Fitting an antibody to a charged helical face

Arginine and lysine make a protein surface awkward to cover. Burying their charges costs hydration, which a binder has to repay with salt bridges or hydrogen bonds while still fitting the nonpolar patches in between. Our site, on a HEPN domain-containing protein, poses this problem: it is mostly helical and rich in basic residues, mixed with tyrosines, aliphatic side chains and a few acids.

Target sequence: MFDPSDFLDLARELGKNNEARIRTAVGRAYYASFLAIRNSMAIEEKTPEVHRTVLSMLYKKNAVIANKLHYLRRQRNIADYDTKLAMGADDADKAVKLAEEITEWRG

Starting antibody Fv: VH: EVQLVQSGAEVKKPGSSVKVSCKASGGTLRVYEINWVRQAPGQGLEWMGGINEYEGTINYAQKFQGRVTITADESTSTAYMELSSLRSEDTAVYFCARESQYYYGALDIWGQGTMVTVSS VL: QSVLTQPPSASGTPGLRVTISCSGSSSNIDAFGVNWYQHLPGTAPKLLIHSNSYRLSGVPDRFSGSKSGTSASLAISGLQSEDEADYYCAAEDLSLSAAVFGGGTKLTVL

Predicted complex (target, then binder):
Amino acid sequence: MFDPSDFLDLARELGKNNEARIRTAVGRAYYASFLAIRNSMAIEEKTPEVHRTVLSMLYKKNAVIANKLHYLRRQRNIADYDTKLAMGADDADKAVKLAEEITEWRG
Amino acid sequence: EVQLVQSGAEVKKPGSSVKVSCKASGGTLRVYEINWVRQAPGQGLEWMGGINEYEGTINYAQKFQGRVTITADESTSTAYMELSSLRSEDTAVYFCARESQYYYGALDIWGQGTMVTVSS
Amino acid sequence: QSVLTQPPSASGTPGLRVTISCSGSSSNIDAFGVNWYQHLPGTAPKLLIHSNSYRLSGVPDRFSGSKSGTSASLAISGLQSEDEADYYCAAEDLSLSAAVFGGGTKLTVL
Repeated sequence: MFDPSDFLDLARELGKNNEARIRTAVGRAYYASFLAIRNSMAIEEKTPEVHRTVLSMLYKKNAVIANKLHYLRRQRNIADYDTKLAMGADDADKAVKLAEEITEWRG
Repeated sequence: EVQLVQSGAEVKKPGSSVKVSCKASGGTLRVYEINWVRQAPGQGLEWMGGINEYEGTINYAQKFQGRVTITADESTSTAYMELSSLRSEDTAVYFCARESQYYYGALDIWGQGTMVTVSS
Repeated sequence: QSVLTQPPSASGTPGLRVTISCSGSSSNIDAFGVNWYQHLPGTAPKLLIHSNSYRLSGVPDRFSGSKSGTSASLAISGLQSEDEADYYCAAEDLSLSAAVFGGGTKLTVL
């Protein structure tokens, strides 16, 4: 069984010497966080709507953590799809820090 | 520090279209941060459309589906809302507003509003 | 006809407390919480409270918000004449994939 913390480990280990690695780290930080929360809720659905469902369920328990997950998803969307905005090492560092806070949270 | 400045008031005839602009100054506008909200005289605020970040699409309130189009030009930091097939009931102040970078669904910066009057 | 239901008006006495209710559903307030806006006619709306109860910077702490299930409340203590405005609750709706607003409450300070 895949452990979402392996994505967080990868995000920490990626060098930040080019933007492709930075964007990859942001993406892995989001998915580590999302999967950890989704798995804690025993949600197995893989449709795009599951991200919003997970967010709503998290909001019921802790709006602060939910807003962190939402912000991190926004950063992942930029990292995956926005070729006009630059992302730097600070973006990856913040994403990893937020992912640590989310995955360490116990509801 | 980010401000949203909208185009000026418009008077339109029934059946025509209107296109309202919303330009960000003092910062950058990402294409899909802008939502559109209107207020008809004597009525409350009404959401018209914005991005669904979880689907990566622009969503429209069902009431306006088929008549409203939201677009953006990132090179000019300007968002646009076009409403077609205008009726007298579309007389309203139209606002653009930015969804917060941090707080899901919260509209933290608003334009000054654009009055659109539809009359024959 | 608003998805979120507010009383159309409220009134309060200077120095005292007033509350404004907002009623929604499991697909909006109970799913993503509630935000509150102050709207002075002729101006743009102003975000007061996000995520049920968190005030924006610069909003006086006499404004507070709360949520219980599908219902929410905005409270204003130490009511002042400048608080006379329209107040709107708003939420994201999971089922509609849309934002929704309450019908608004006109607050009069007497």

Every structure and binding verdict here comes from computation, with no experiment behind it. Antibody residues are marked HC (heavy chain) or LC (light chain) and numbered sequentially along each chain; unmarked residues belong to the target. Each candidate is made from, and compared with, the best design so far, called the baseline.

1. HC Y54S changes a CDR-H2 tyrosine that rests against His51, Arg52, Leu55 and Arg73 and hydrogen-bonds with His70 and, through backbone, Arg73. The predicted effect is negative, and the baseline stays. The candidate has no reliable pose, but serine probably keeps a hydroxyl without the reach or surface of the ring.

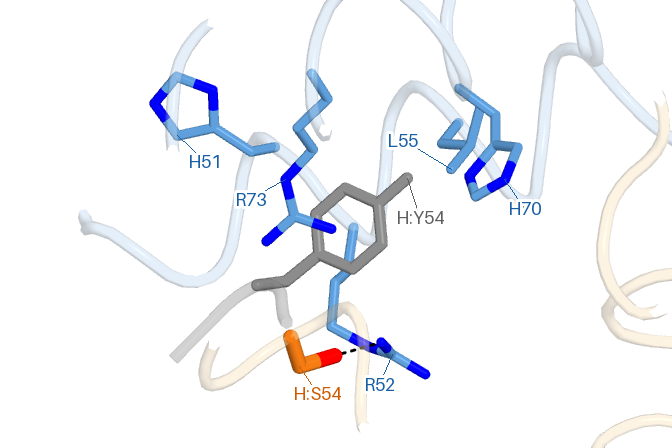
HC Y54S beside His51, Arg52, Leu55, His70 and Arg73, with the old side chain gray, the new one orange and target residues blue. In every panel, a dashed line is a polar contact in that particular model; a bond that most other predictions lack is treated as absent in the text.

2. HC R30K/S100G alters two loops. HC Arg30 in CDR-H1 lies against Ile78 and Leu85, and HC Ser100 in CDR-H3 has a backbone hydrogen bond with Arg74. The pair is predicted to impair binding severely. No dependable pose emerges. Glycine may loosen the loop, or lysine may pack less well than arginine, but the two cannot be separated.

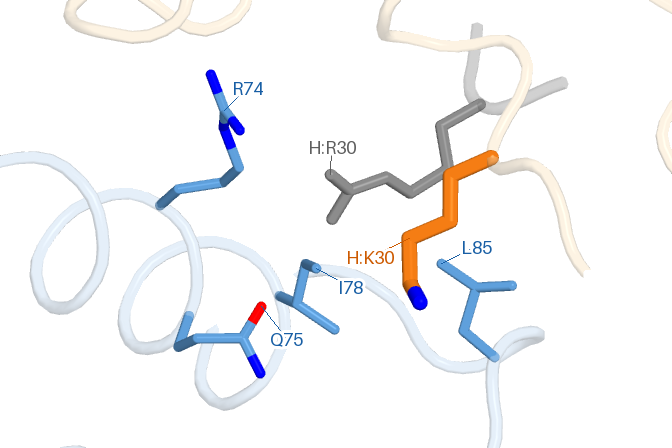
HC R30K with Arg74, Gln75, Ile78 and Leu85.

3. HC S100G comes next with LC F32V, which replaces a CDR-L1 ring lying across Arg52, Leu55, Ser56 and Tyr59. The predicted effect is strongly negative, and the docking is uncertain. Valine may be too short to span that stretch of helix, though the glycine could also be responsible.

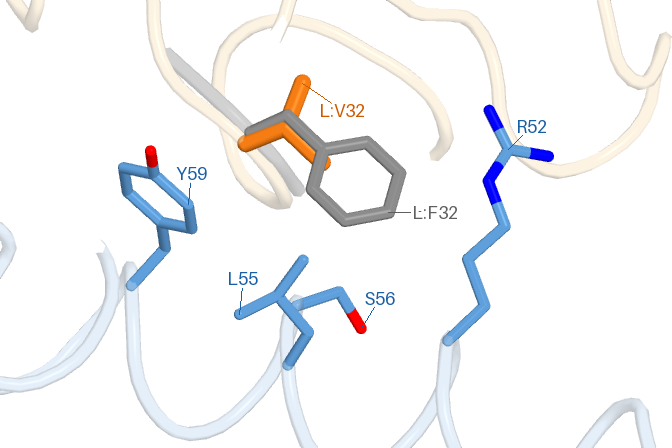
LC F32V, laid onto the baseline pose, with Arg52, Leu55, Ser56 and Tyr59.

4. LC S51F swaps out a CDR-L2 serine that hydrogen-bonds to Asn67. It is predicted to impair binding. The new ring settles against Tyr59 and Ala63, and LC Tyr54 also reaches Ala63. However, the serine's bond is gone, HC Tyr104 loses its backbone bond with Asn67, and LC Phe32 loses its packing on Tyr59. The added bulk seems to disturb more than it contributes.

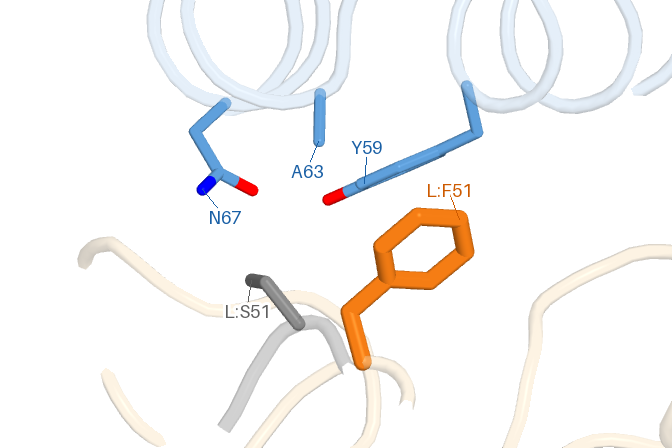
LC S51F with Tyr59, Ala63 and Asn67.

5. LC S51N/L94F changes the same Asn67 partner along with a CDR-L3 leucine that leans on Arg52. Together they are predicted to impair binding greatly. Both new side chains are larger, so crowding is plausible, but there is no trustworthy pose to show it.

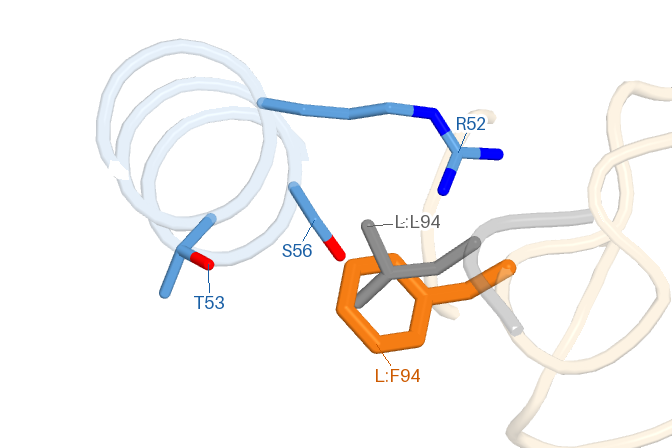
LC L94F with Arg52, Thr53 and Ser56.

6. In HC E53K/Y103N, the CDR-H2 glutamate being replaced packs and forms a salt bridge with Arg74, and has backbone hydrogen bonds with Arg73 and Asn77. The CDR-H3 tyrosine only grazes Asn67 and His70. The predicted effect is heavily negative, with the pose unresolved. A lysine beside these arginines invites repulsion, although losing the HC Tyr103 ring may matter too.

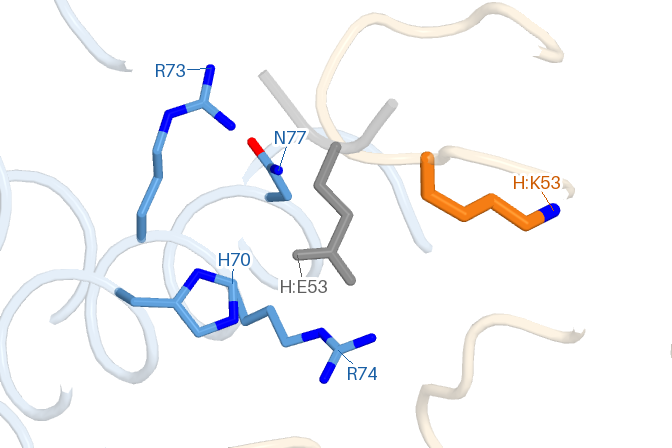
HC E53K, superposed on the baseline pose, with His70, Arg73, Arg74 and Asn77.

7. LC F32L/S97G replaces the ring covering Arg52, Leu55, Ser56 and Tyr59, plus a CDR-L3 serine that just brushes Arg52. A large negative effect is predicted, and the antibody cannot be placed with confidence. Leucine may be a poor stand-in for a flat ring, while glycine could make CDR-L3 floppier.

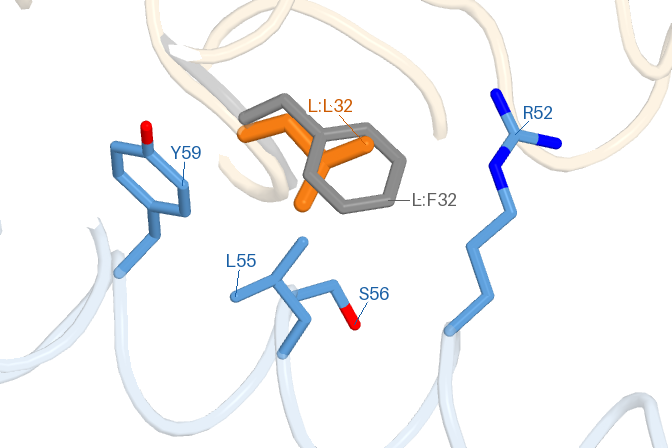
LC F32L, laid onto the baseline pose, with Arg52, Leu55, Ser56 and Tyr59.

8. LC F32I changes that same ring and nothing else. It is predicted to impair binding sharply, and again no reliable pose appears. This time the loss belongs to one position. Isoleucine is amply hydrophobic, so the helix from Arg52 to Tyr59 probably needs the breadth and flatness of phenylalanine.

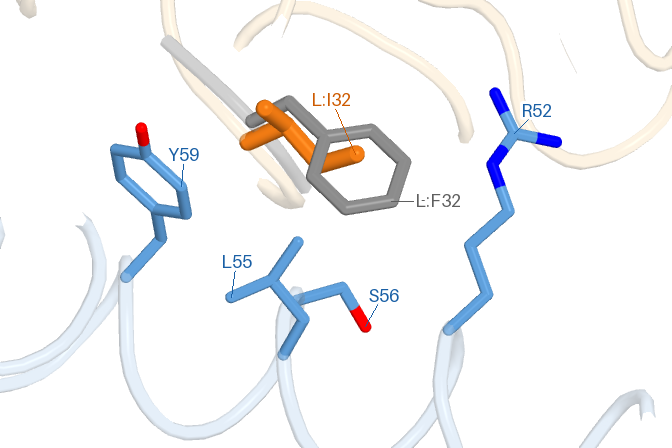
LC F32I on the baseline pose, with Arg52, Leu55, Ser56 and Tyr59.

9. HC Y104H targets a CDR-H3 tyrosine that packs against Leu55, Tyr59 and His70, hydrogen-bonds to Arg52, and has a backbone bond with Asn67. The predicted effect is strongly negative. Without a credible pose the cause is uncertain, but a polar imidazole may sit badly against the nonpolar surfaces of Leu55 and Tyr59.

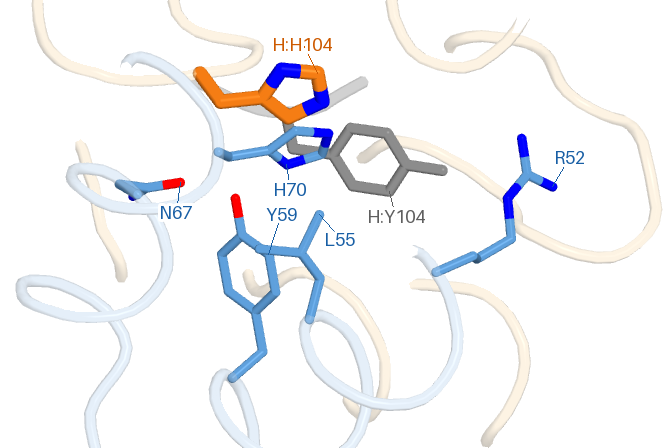
HC Y104H with Arg52, Leu55, Tyr59, Asn67 and His70.

10. HC S100T/LC L94V puts beta-branched side chains in place of the serine with the backbone bond to Arg74 and the leucine resting on Arg52. These modest-looking mutations are predicted to impair binding badly. Branching near the backbone might strain either loop, but the pose is too uncertain to explain the result.

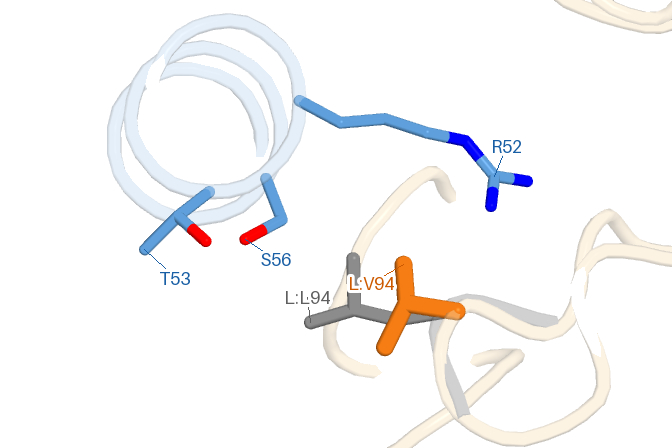
LC L94V, superposed on the baseline pose, with Arg52, Thr53 and Ser56.

11. HC E53S removes the glutamate that pairs with Arg74 and has backbone bonds with Arg73 and Asn77. The predicted effect is neutral, so the baseline is unchanged. Of those contacts, serine keeps only the Asn77 bond. Meanwhile HC Arg30 gains a salt bridge with Asp82, and HC Tyr54 gains hydrogen bonds to Tyr30 and the His51 backbone. These may offset the loss, and HC Glu99 is still there to pair with Arg74.

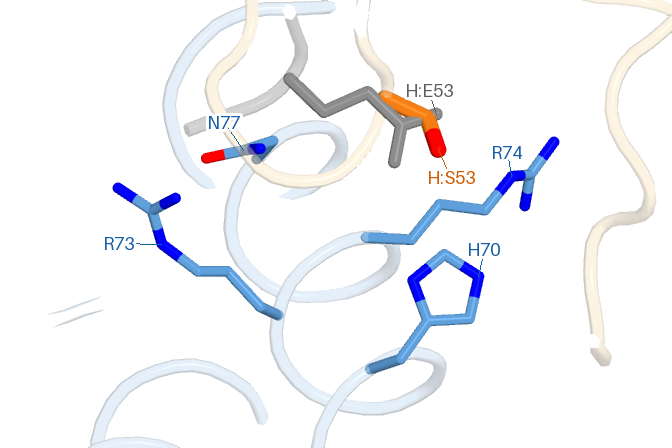
HC E53S with His70, Arg73, Arg74 and Asn77.

12. HC Y104T/LC F32D replaces two rings that both contact Arg52, Leu55 and Tyr59. The predicted effect is severely negative, and no convincing pose is found. Putting a hydroxyl and a carboxylate against this partly nonpolar patch is probably costly, though their shares are unknown.

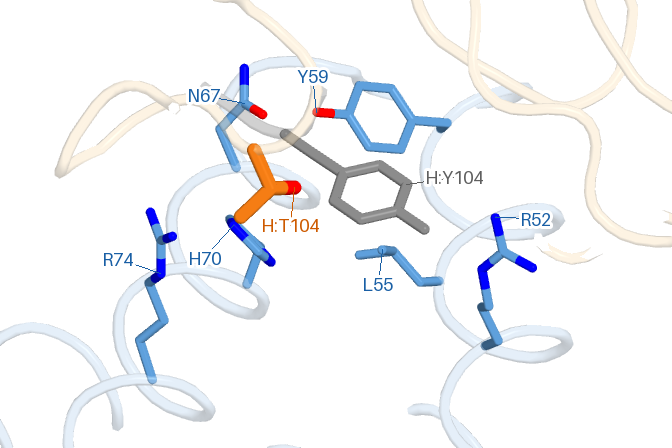
HC Y104T, laid onto the baseline pose, with Arg52, Leu55, Tyr59, Asn67, His70 and Arg74.

13. HC Y104V returns to the tyrosine touching Arg52, Leu55, Tyr59, Asn67 and His70. It is predicted to improve binding and becomes the baseline. Valine gives up Arg52 and Leu55 but keeps the packing on Tyr59 and His70 and the backbone bond with Asn67. LC Phe32 trades its packing on Tyr59 for a backbone hydrogen bond, and HC Arg30 gains a salt bridge with Asp82. A compact nonpolar group may let the surrounding loops settle better. Histidine's result fits a preference for nonpolar surface here, as does threonine's, though threonine was never tried alone.

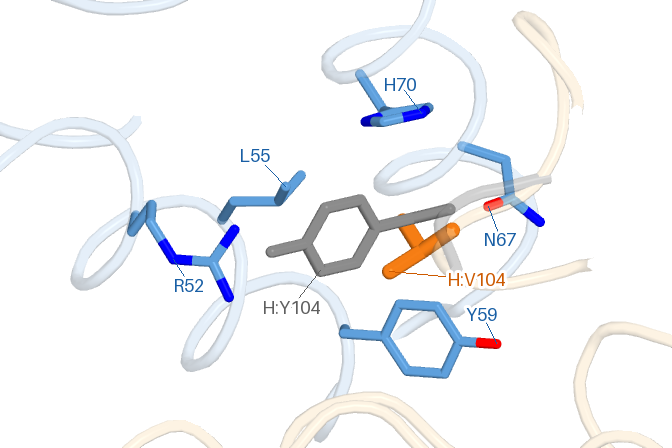
HC Y104V with Arg52, Leu55, Tyr59, Asn67 and His70.

14. HC Y102N/Y103R replaces neighboring CDR-H3 tyrosines, which in the new baseline rest on Tyr71 and Asn67 respectively. The pair is predicted to impair binding drastically, leaving the pose in doubt. Lost aromatic packing could be the cause, as could an extra positive charge facing a basic surface.

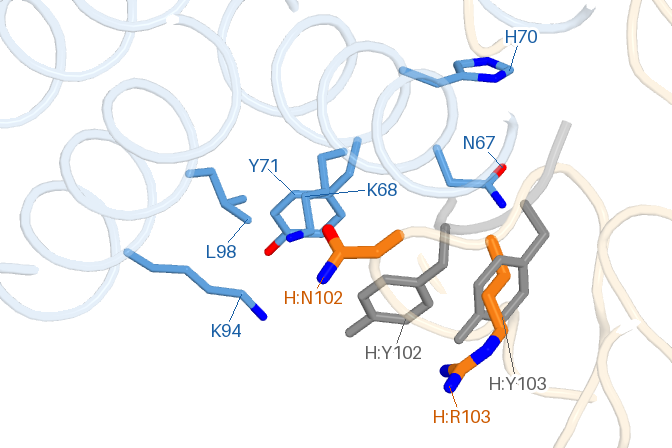
HC Y102N/Y103R with Asn67, Lys68, His70, Tyr71, Lys94 and Leu98.

15. LC D30N/F32D changes a CDR-L1 aspartate that scarcely reaches Lys60 and the phenylalanine that packs on Arg52, Leu55 and Ser56, with a backbone bond to Tyr59. Once more the predicted effect is strongly negative, with no dependable pose. The result agrees with a need for the ring, although neutralizing LC Asp30 may contribute.

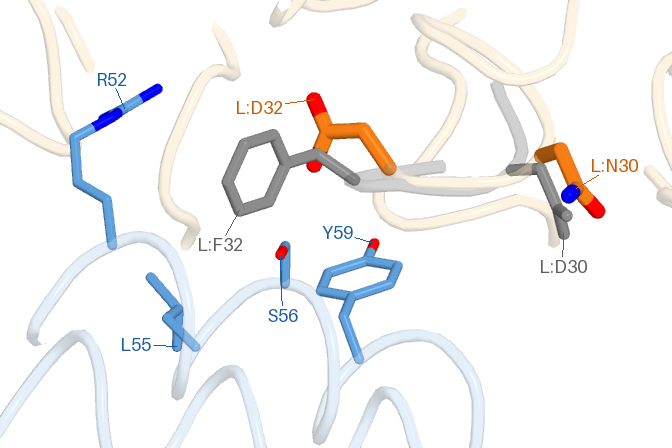
LC D30N/F32D on the baseline pose, with Arg52, Leu55, Ser56 and Tyr59.

16. LC E92Q/L94R alters two CDR-L3 residues with only glancing contacts in the baseline, the glutamate with Arg52 and the leucine with Arg52 and Ser56. The predicted effect is positive, and this candidate becomes the baseline. LC Arg94 forms a salt bridge with Glu49 and both packs against and hydrogen-bonds to Thr53, while LC Gln92 has no lasting target contact. Arginine plausibly helps by reaching polar partners that leucine, phenylalanine and valine cannot bond with, but neither mutation was tested alone.

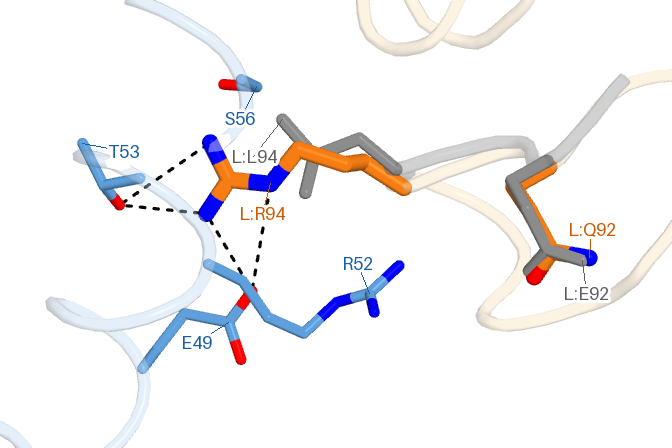
LC E92Q/L94R with Glu49, Arg52, Thr53 and Ser56.

The best design overall carries HC Y104V and LC E92Q/L94R. It is predicted to bind far better than the starting antibody, although its modelled interface is only moderately confident.

Final sequence: VH: EVQLVQSGAEVKKPGSSVKVSCKASGGTLRVYEINWVRQAPGQGLEWMGGINEYEGTINYAQKFQGRVTITADESTSTAYMELSSLRSEDTAVYFCARESQYYVGALDIWGQGTMVTVSS VL: QSVLTQPPSASGTPGLRVTISCSGSSSNIDAFGVNWYQHLPGTAPKLLIHSNSYRLSGVPDRFSGSKSGTSASLAISGLQSEDEADYYCAAQDRSLSAAVFGGGTKLTVL

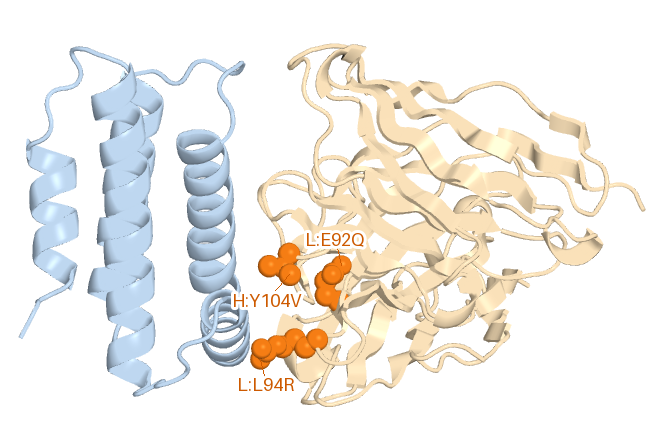
The final complex, with the target pale blue, the antibody pale orange and the side chains that differ from the start as orange spheres.

For this target, the predictions favor a carefully shaped hydrophobic core: a flat aromatic ring at LC 32 over Arg52, Leu55 and Ser56, and a compact nonpolar side chain at HC 104 against Tyr59 and His70. Beside it, a small hydrogen-bonding residue at LC 51 suits Asn67. Tyrosine is preferred to serine at HC 54, though its partners shift to Asn77, Ile78 and Asp82 in the final model. The tyrosines at HC 102 and HC 103 also look worth keeping, on evidence from paired mutations only.

Around that core, the models favor matching charges locally. HC Glu33 and HC Glu99 meet Arg74, and HC Glu55 meets Arg73, while the acid at HC 53 appears dispensable. Arginines at HC 30 and LC 94 reach Asp82 and Glu49 at opposite edges of the site. The predictions argue against aliphatic or acidic replacements at LC 32, polar ones such as histidine at HC 104, and bulk at LC 51. More tentatively, they also disfavor changes to HC Ser100 and a positive charge facing Arg73 and Arg74.